Our target was a DNA polymerase beta domain protein region from the Terrabacteria group. The site on it combined helical surface with neighboring loops and a little strand, and the binder was a nanobody of 124 residues.

Here is the target: MTTTLNRNFNVPLKKIAEFCHKWEIIEFAVFGSILRDDFSSDSDIDCLVKFSENSYWSLFDRVKMKEELALILNRKVDLVNRKSIENSENWLRKQEILKTNKVIYVKE

And here is the starting nanobody: EVQLVESGGGLVQPGGSLRLSCAASGFTFKLWAMSWVRQAPGKGLEWIGRIAAPGRTNYNPSLESLVTISRDNSKNTLYLQMNSLRAEDTATYYCARVPWGNPPGDVNNPGIVWGQGTTVTVSS

In silico complex, binder last:
């Protein structure tokens, strides 16, 4: 099953759900250009993830996550931890991302 | 139906080694964190360690030098290698499927699915 995030991009929901379960992600969202008309074939996909409480991933695990997600989405990805954004001192970026993201997977 | 079946227990001499297996069925094993937990006679549950779906392990610090947890996702099987066994390692050993977000070491979450257990006896 897929969902359309942009006129030129569909998301494979089953593969995203399996990815999230594997990496203990309880909420998966996108933000940035994928949600706008300036999204192009060369655009990276900005992903915002919320990990379950007490999950603990190394920098090497983060690299594996990005590589797997890039294969799923067939694009370069940027993977942003929601907790890092919530704790950010950059108020403008924090508000923009937290108010404009589109959630595409939530743990049931 | 989720099923976890442990095997490989038995009688072993002090100083010996033993490898336990847990055969999993009824769920997508490769997507789930798994744990090993033991219960010595007359004692409470003691968490041994956890292995995440992608293979990252966490161990009870008191057992870390004695145990190794691994998994084979192609065989839906979880393993526990134990070395330098002592009489105090005599216990029933349980395989467990761990719910998302369960803290390492937490054995009280009602979402944990338990195996039947296999008994290891360390005796001369």
């Amino acid at each position: 099953m897929t969902t359309t995030l942009n006129r030129n991009f569909n998301v494979p929901l089953k593969k995203i759900a399996e990815f999230c379960h594997k990496w203990e992600i309880i909420e998966f969202a996108v933000f940035g250009s994928i949600l706008r008309d300036d999204f192009s074939s060369d655009s990276d996909i900005d992903c915002l993830v919320k990990f379950s409480e007490n999950s603990y991933w190394s920098l090497f695990d983060r690299v594996k996550m990005k590589e797997e997600l890039a294969l799923i989405l067939n694009r370069k990805v940027d993977l942003v931890n929601r907790k890092s954004i919530e704790n950010s001192e950059n108020w403008l970026r924090k508000q923009e991302i937290l108010k404009t993201n589109k959630v595409i997977y939530v743990k049931e | 139906e989720v099923q976890l079946v442990e095997s490989g227990g038995g009688l072993v001499q002090p100083g010996g080694s033993l490898r336990l297996s847990c055969a999993a069925s009824g769920f997508t094993f490769k997507l789930w964190a798994m744990s090993w937990v033991r219960q010595a006679p007359g004692k409470g549950l003691e968490w041994i360690g956890r292995i995440a779906a992608p293979g990252r392990t966490n161990y009870n610090p008191s057992l870390e030098s004695l145990v190794t947890i691994s998994r084979d996702n192609s065989k839906n099987t979880l393993y526990l290698q134990m070395n330098s066994l002592r009489a105090e390692d005599t216990a029933t050993y349980y395989c467990a499927r761990v719910p998302w977000g369960n803290p390492p070491g937490d054995v009280n979450n009602p979402g944990i699915v338990w195996g039947q257990g296999t008994t290891v006896t360390v005796s001369s």

I'll number each chain sequentially, with no antibody scheme. At the start, the binder's first recognition loop, CDR1, lay against target Glu18 and His21. CDR2 reached from target Lys22, Trp23 and Glu24 across to Tyr56, Trp57 and Asp61, while CDR3 met target His21, Asn54 and Lys107.

Every structure, and the effect of every change, was inferred from a prediction rather than measured. Each step was made on the best design so far, which I'll call the baseline.

We began with p.Leu31Lys and p.Trp32Tyr in CDR1, and their predicted effect on binding was detrimental. Binder Leu31 had rested on target Glu18, with a backbone hydrogen bond to target His21, which binder Trp32 also touched. Lysine beside glutamate might sound attractive, but the variant could not be placed reliably, so its contacts were unknown.

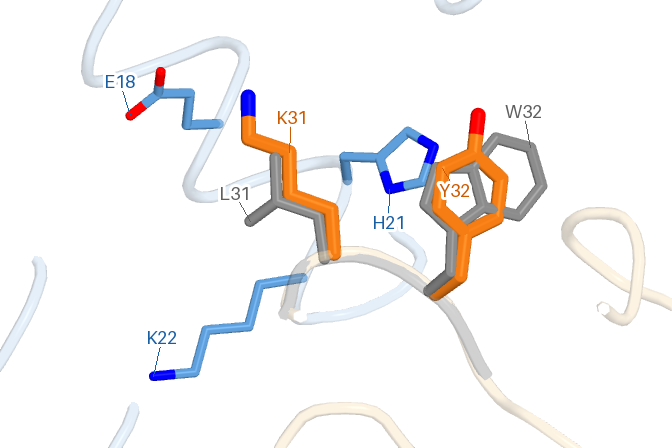
Here p.Leu31Lys and p.Trp32Tyr are laid onto the earlier pose, with old side chains gray, new ones orange, and target Glu18, His21 and Lys22 blue. Throughout, dashed lines are the polar contacts of just the one model drawn; some don't hold up in repeat predictions, and the text doesn't count them.

With p.Trp100Gln and p.Gly101Tyr in CDR3, the binder was expected to bind less strongly. Its Trp100 had leaned on target His21 and Lys107, and its Gly101 had grazed target Ser52 and Asn54. No trustworthy pose emerged. Lost nonpolar packing or lost glycine flexibility could have been responsible.

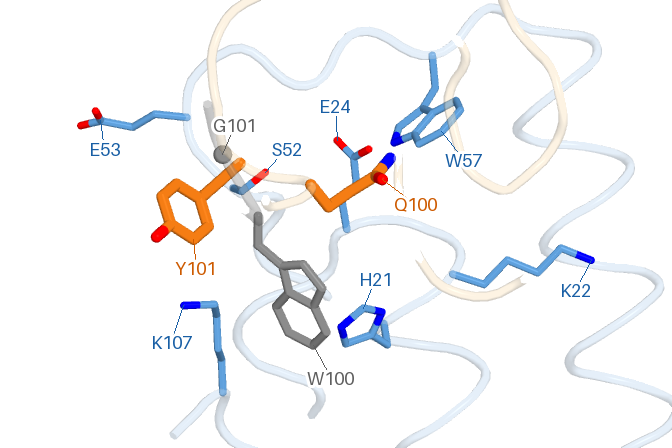
The changes p.Trp100Gln and p.Gly101Tyr are overlaid on the earlier pose near target His21, Ser52 and Lys107.

According to the prediction, the p.Trp32Gln variant bound worse than the baseline. Its placement was uncertain too, but this change stood alone, suggesting that the binder's broad indole ring offered target His21 a surface that a flexible amide could not.

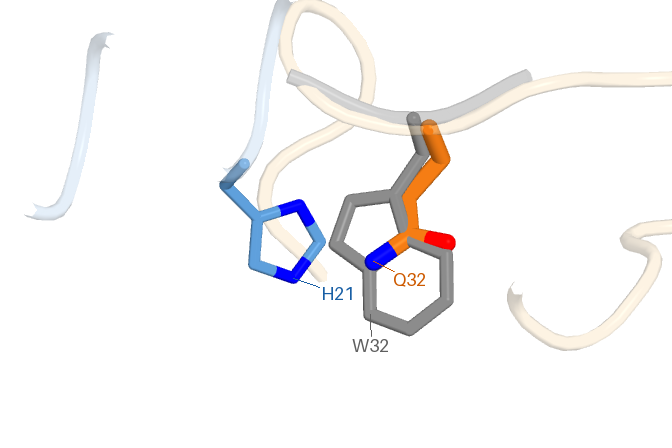
This is p.Trp32Gln beside target His21.

The form carrying p.Ala33Arg and p.Arg56His was predicted to perform worse than the baseline. Binder Ala33, in CDR1, had only brushed target Glu24. Binder Arg56, in CDR2, had packed against target Tyr56 and Trp57, hydrogen-bonded to that tyrosine's backbone and formed a salt bridge with target Asp61. Histidine, shorter and mostly neutral, would struggle to do all that, though no dependable pose showed what either change did.

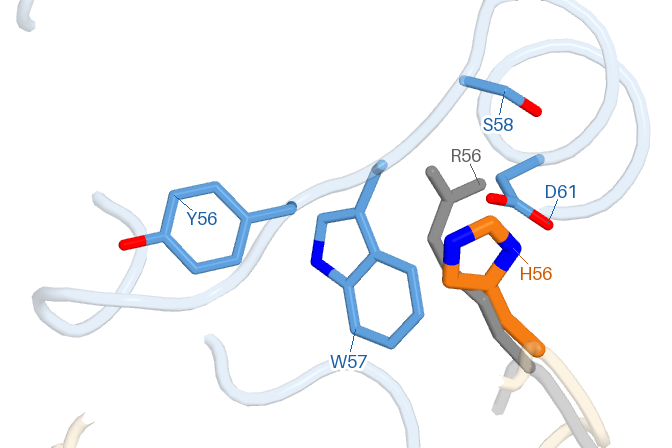
We see p.Arg56His with target Tyr56, Trp57 and Asp61.

The binder was next altered by p.Trp32His and p.Trp100Arg, and its predicted grip loosened. Both tryptophans had lain against target His21, and the new arginine may have brought positive charge near target Lys107. That remained a guess, because the variant had no convincing pose.

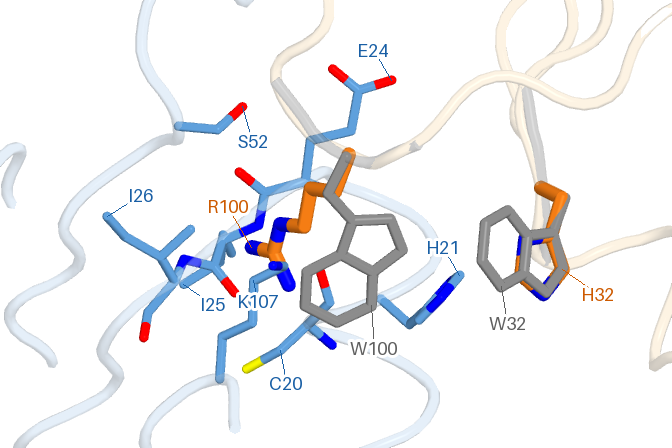
Here p.Trp32His and p.Trp100Arg are laid onto the earlier pose near target His21, Glu24 and Lys107.

The computed effect of p.Leu31Ile was favorable, and this became the baseline. Binder Ile31 kept the contact with target Glu18 and the backbone hydrogen bond, and added packing against target His21 and Lys22. Branching closer to the backbone may have fitted this helix better, although the binder's pose also shifted.

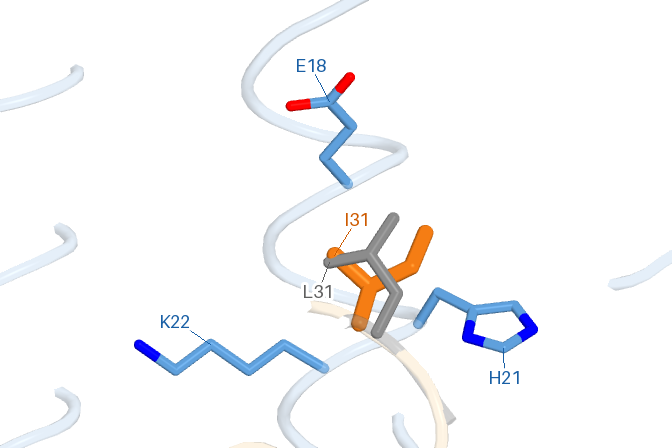
This is p.Leu31Ile against target Glu18, His21 and Lys22.

Given p.Lys30Ser and p.Asn102Tyr, the binder was expected to bind far more strongly, and both were carried forward. In CDR1, Lys30 had made no steady contact, and Ser30 merely grazed target Lys22. In CDR3, position 102 skimmed target Asn54 before and after. Those contacts did not explain so large a gain, and neither change could be credited alone.

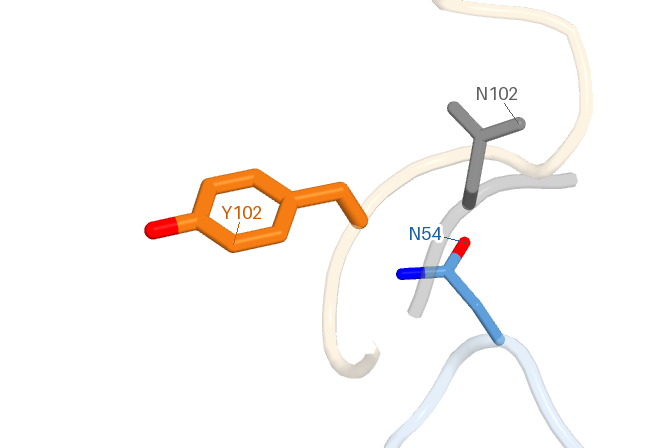
The change p.Asn102Tyr appears beside target Asn54.

The prediction had the p.Pro103Arg variant binding far worse than the baseline. Either residue hardly reached target Asn54, and binder Pro104 now settled against it. But binder Trp100 lost a hydrogen bond to target His21 and its packing on target Ser52. Proline restricts the backbone, so it may have been holding CDR3 in shape.

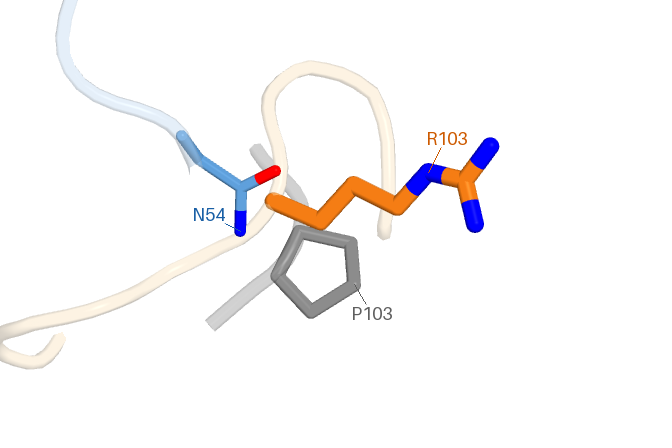
We see p.Pro103Arg near target Asn54.

The form with p.Ala52Leu and p.Tyr102Thr performed far worse than the baseline in the prediction. Binder position 52, in CDR2, still met target Trp57, and position 102 still skimmed target Asn54, where binder Pro103 gained packing. However, the salt bridge from binder Arg50 to target Glu24 disappeared, as did binder Arg56's packing on target Tyr56 and binder Trp100's hydrogen bond. Perhaps the bulkier leucine wedged the surfaces apart, but it was never tested alone.

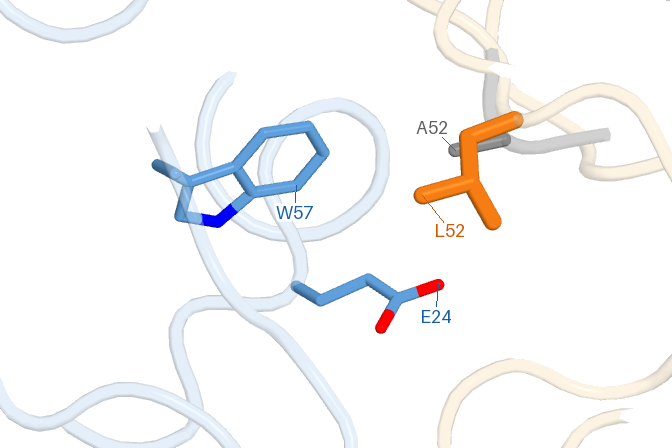
This is p.Ala52Leu with target Glu24 and Trp57.

Then came p.Trp100Val and p.Tyr102Val, and the modelled grip tightened, giving a new baseline. Binder Trp100 had spread over target His21, Glu24, Ile25, Ile26, Ser52 and Lys107. Valine kept only His21, Glu24 and Lys107, without the hydrogen bond. Binder Val102 stayed marginal, but Pro103 and Pro104 both gained packing on target Asn54. The smaller pair may have let the loop seat better.

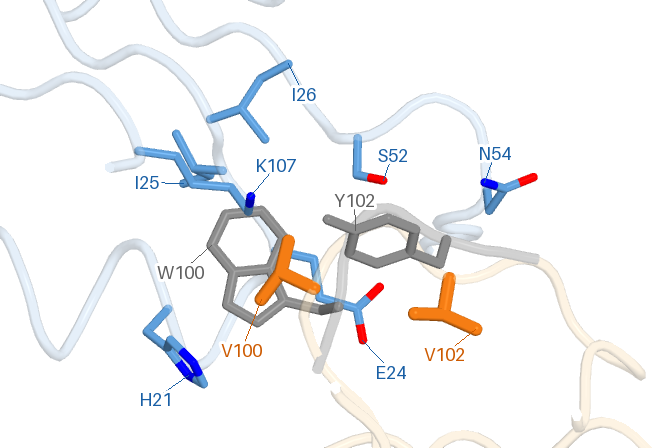
Here are p.Trp100Val and p.Tyr102Val among target His21, Glu24, Asn54 and Lys107.

The predicted effect of p.Val100Ile with p.Val102Thr was about neutral, so the valines stayed. Isoleucine met the same target residues, and threonine just brushed target Asn54. Both branch like valine, which probably explains the tolerance.

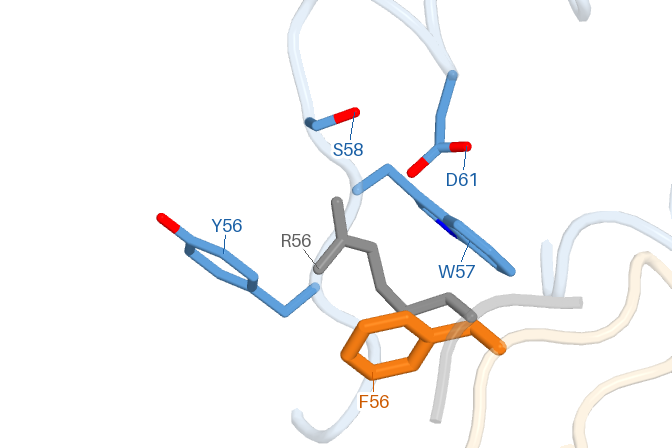
The change p.Arg56Phe appears with target Tyr56, Trp57 and Asp61.

Those last two changes are worth holding in mind while we look at the step that actually preceded them, on the same baseline. With p.Trp32Tyr and p.Arg56Phe, the binder was expected to bind far less strongly. Its Tyr32 still lay against target His21, but its Phe56 scarcely reached target Trp57 and made neither the hydrogen bond nor the salt bridge. Binder Ala52 also lost its hold on Trp57. The isoleucine and threonine pair, by contrast, had left the contacts as they were.

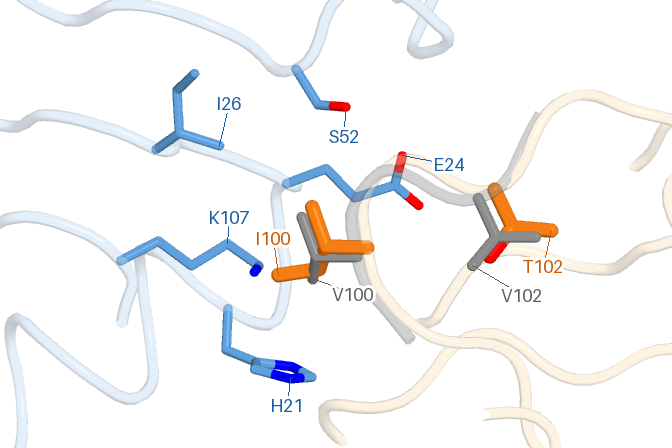
We see p.Val100Ile and p.Val102Thr with target His21, Glu24 and Lys107.

According to the prediction, the p.Val100Phe variant bound worse than the baseline. The ring kept valine's partners and added target Ile25 and Ile26. Touching more of the target was evidently no advantage, and this lone change suggested that the position suited something compact.

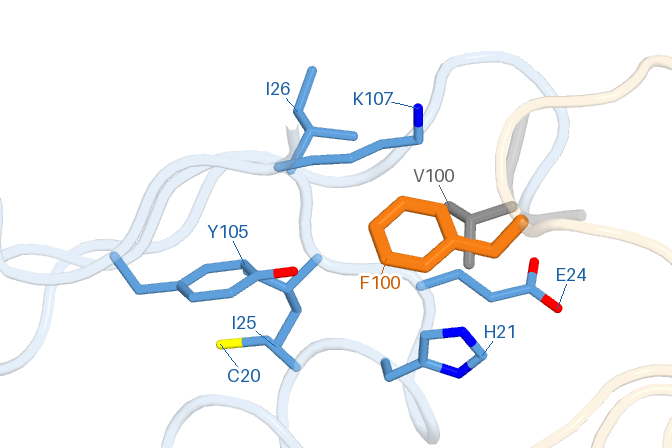
This is p.Val100Phe near target His21, Ile25 and Ile26.

The form with p.Ile31Leu and p.Val100Trp, restoring two starting residues, was predicted to perform far worse than the baseline. Binder Leu31 gave up packing on target His21 and Lys22, while binder Trp100 reached out to target Cys20, Ile25, Ile26 and Tyr105. Both changes plausibly contributed, in unknown shares.

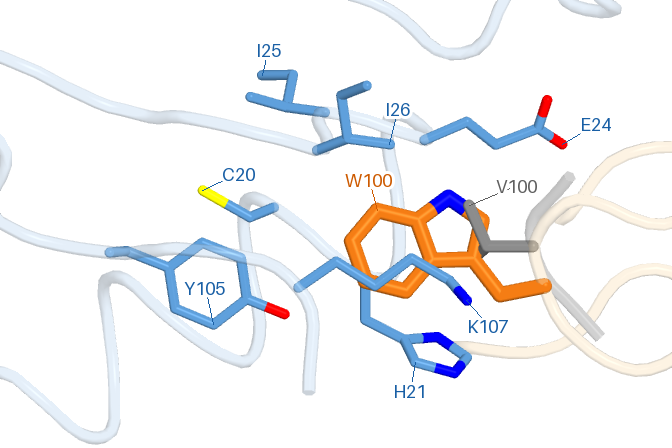
Here is p.Val100Trp among target Cys20, His21, Ile25, Ile26 and Tyr105.

The binder was altered by p.Val100Tyr and p.Pro103Leu, and its computed grip loosened greatly. Its Tyr100 added packing on target Ile25 and Ile26 and hydrogen bonds to the target's Ile25 backbone and Tyr105, while its Leu103 still met target Asn54. The contacts alone did not explain the loss, though ring bulk or a less constrained loop might have.

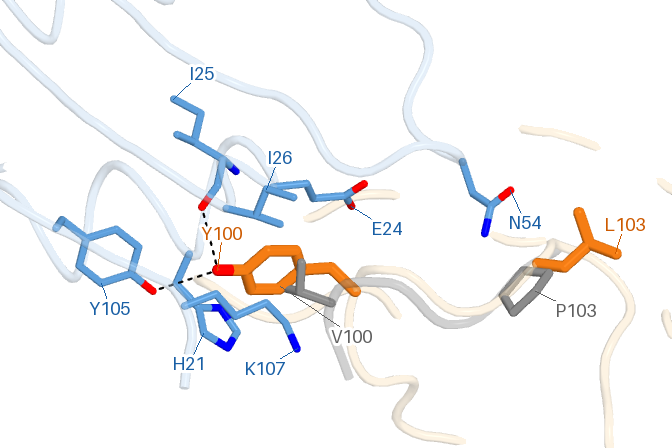
We see p.Val100Tyr and p.Pro103Leu with target Ile25, Asn54 and Tyr105.

The predicted effect of p.Val100Lys with p.Pro104Thr was severely detrimental. Binder Val100 had touched target His21, Glu24 and Lys107, and binder Pro104 had rested on target Asn54. The variant could not be positioned with confidence, so burying a charge and relaxing the loop were only possible explanations.

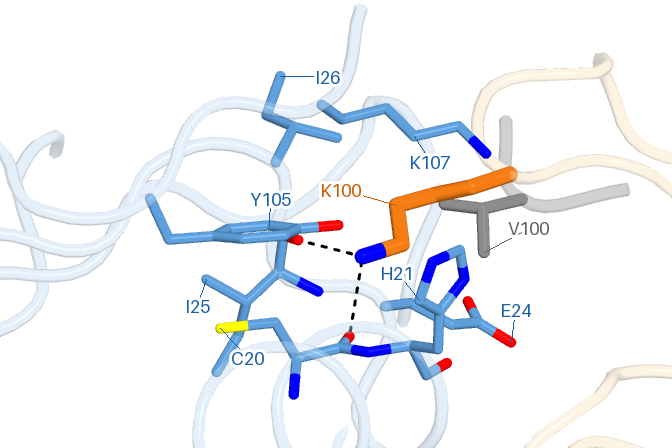
The change p.Val100Lys appears near target His21, Glu24 and Lys107.

With p.Val102His and p.Pro103Thr, the binder was expected to bind less strongly. Its position 102 still only grazed target Asn54, and its Thr103 traded packing on that residue for a hydrogen bond. The new bond may not have repaid the loss of proline, though histidine could also have mattered.

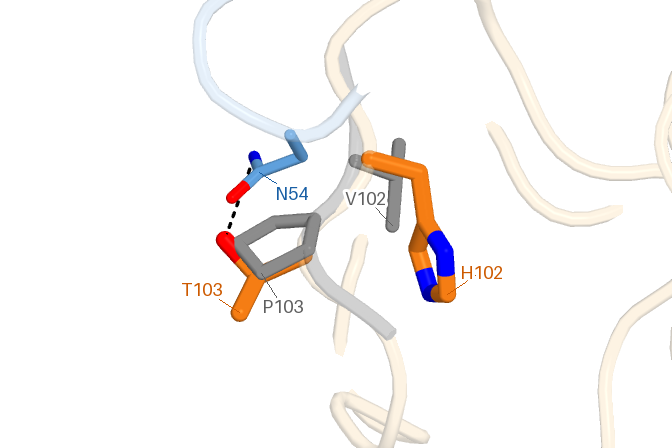
Here are p.Val102His and p.Pro103Thr beside target Asn54.

The prediction had the p.Arg56Phe variant binding far worse than the baseline. Phenylalanine only skimmed target Tyr56 and Trp57, and its side chain could neither hydrogen-bond to the target backbone nor pair with target Asp61. This change was therefore enough for a large loss even with binder Trp32 intact.

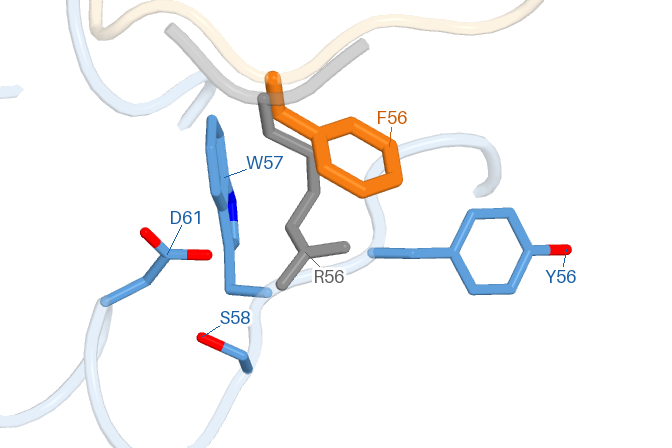
This is p.Arg56Phe with target Tyr56, Trp57, Ser58 and Asp61.

The best design overall carried p.Lys30Ser, p.Leu31Ile, p.Trp100Val and p.Asn102Val. It was predicted to bind far better than the start, with a confidently modelled interface.

Here is its sequence: EVQLVESGGGLVQPGGSLRLSCAASGFTFSIWAMSWVRQAPGKGLEWIGRIAAPGRTNYNPSLESLVTISRDNSKNTLYLQMNSLRAEDTATYYCARVPVGVPPGDVNNPGIVWGQGTTVTVSS

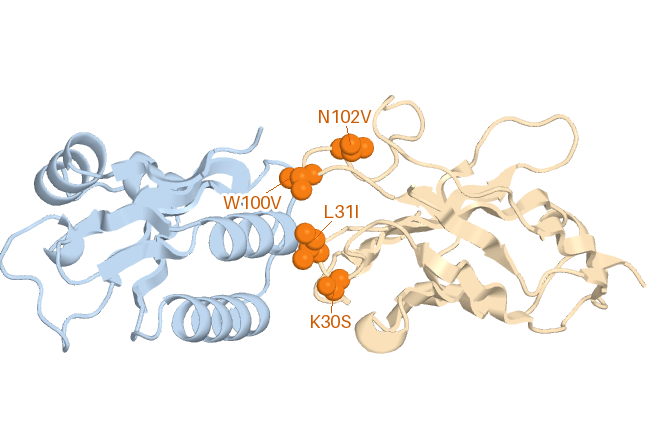
The whole final complex shows the target pale blue, the binder pale orange, and side chains that differ from the start as orange spheres.

So what did this target want from a binder? In CDR1, the predictions favored isoleucine at 31, against the target helix bearing Glu18, His21 and Lys22, and tryptophan at 32, beside that histidine. In CDR2, they favored arginine at 56, long and charged enough to join target Tyr56, Trp57 and Asp61. The best design also kept binder Arg50 paired with target Glu24, and the small binder residues Ala52, Ala53 and Pro54 against the target's Lys22, Trp23 and Trp57 patch.

In CDR3, the predictions favored a compact, branched, nonpolar residue at 100, valine or probably isoleucine, and prolines at 103 and 104 beside target Asn54. Binder Ser30 and Val102 arrived only in paired changes, so their own worth stayed uncertain. The things to avoid were an aromatic ring at 100, the loss of binder Trp32, Arg56 or Pro103, and, less certainly, charge at 100 or bulk at 52.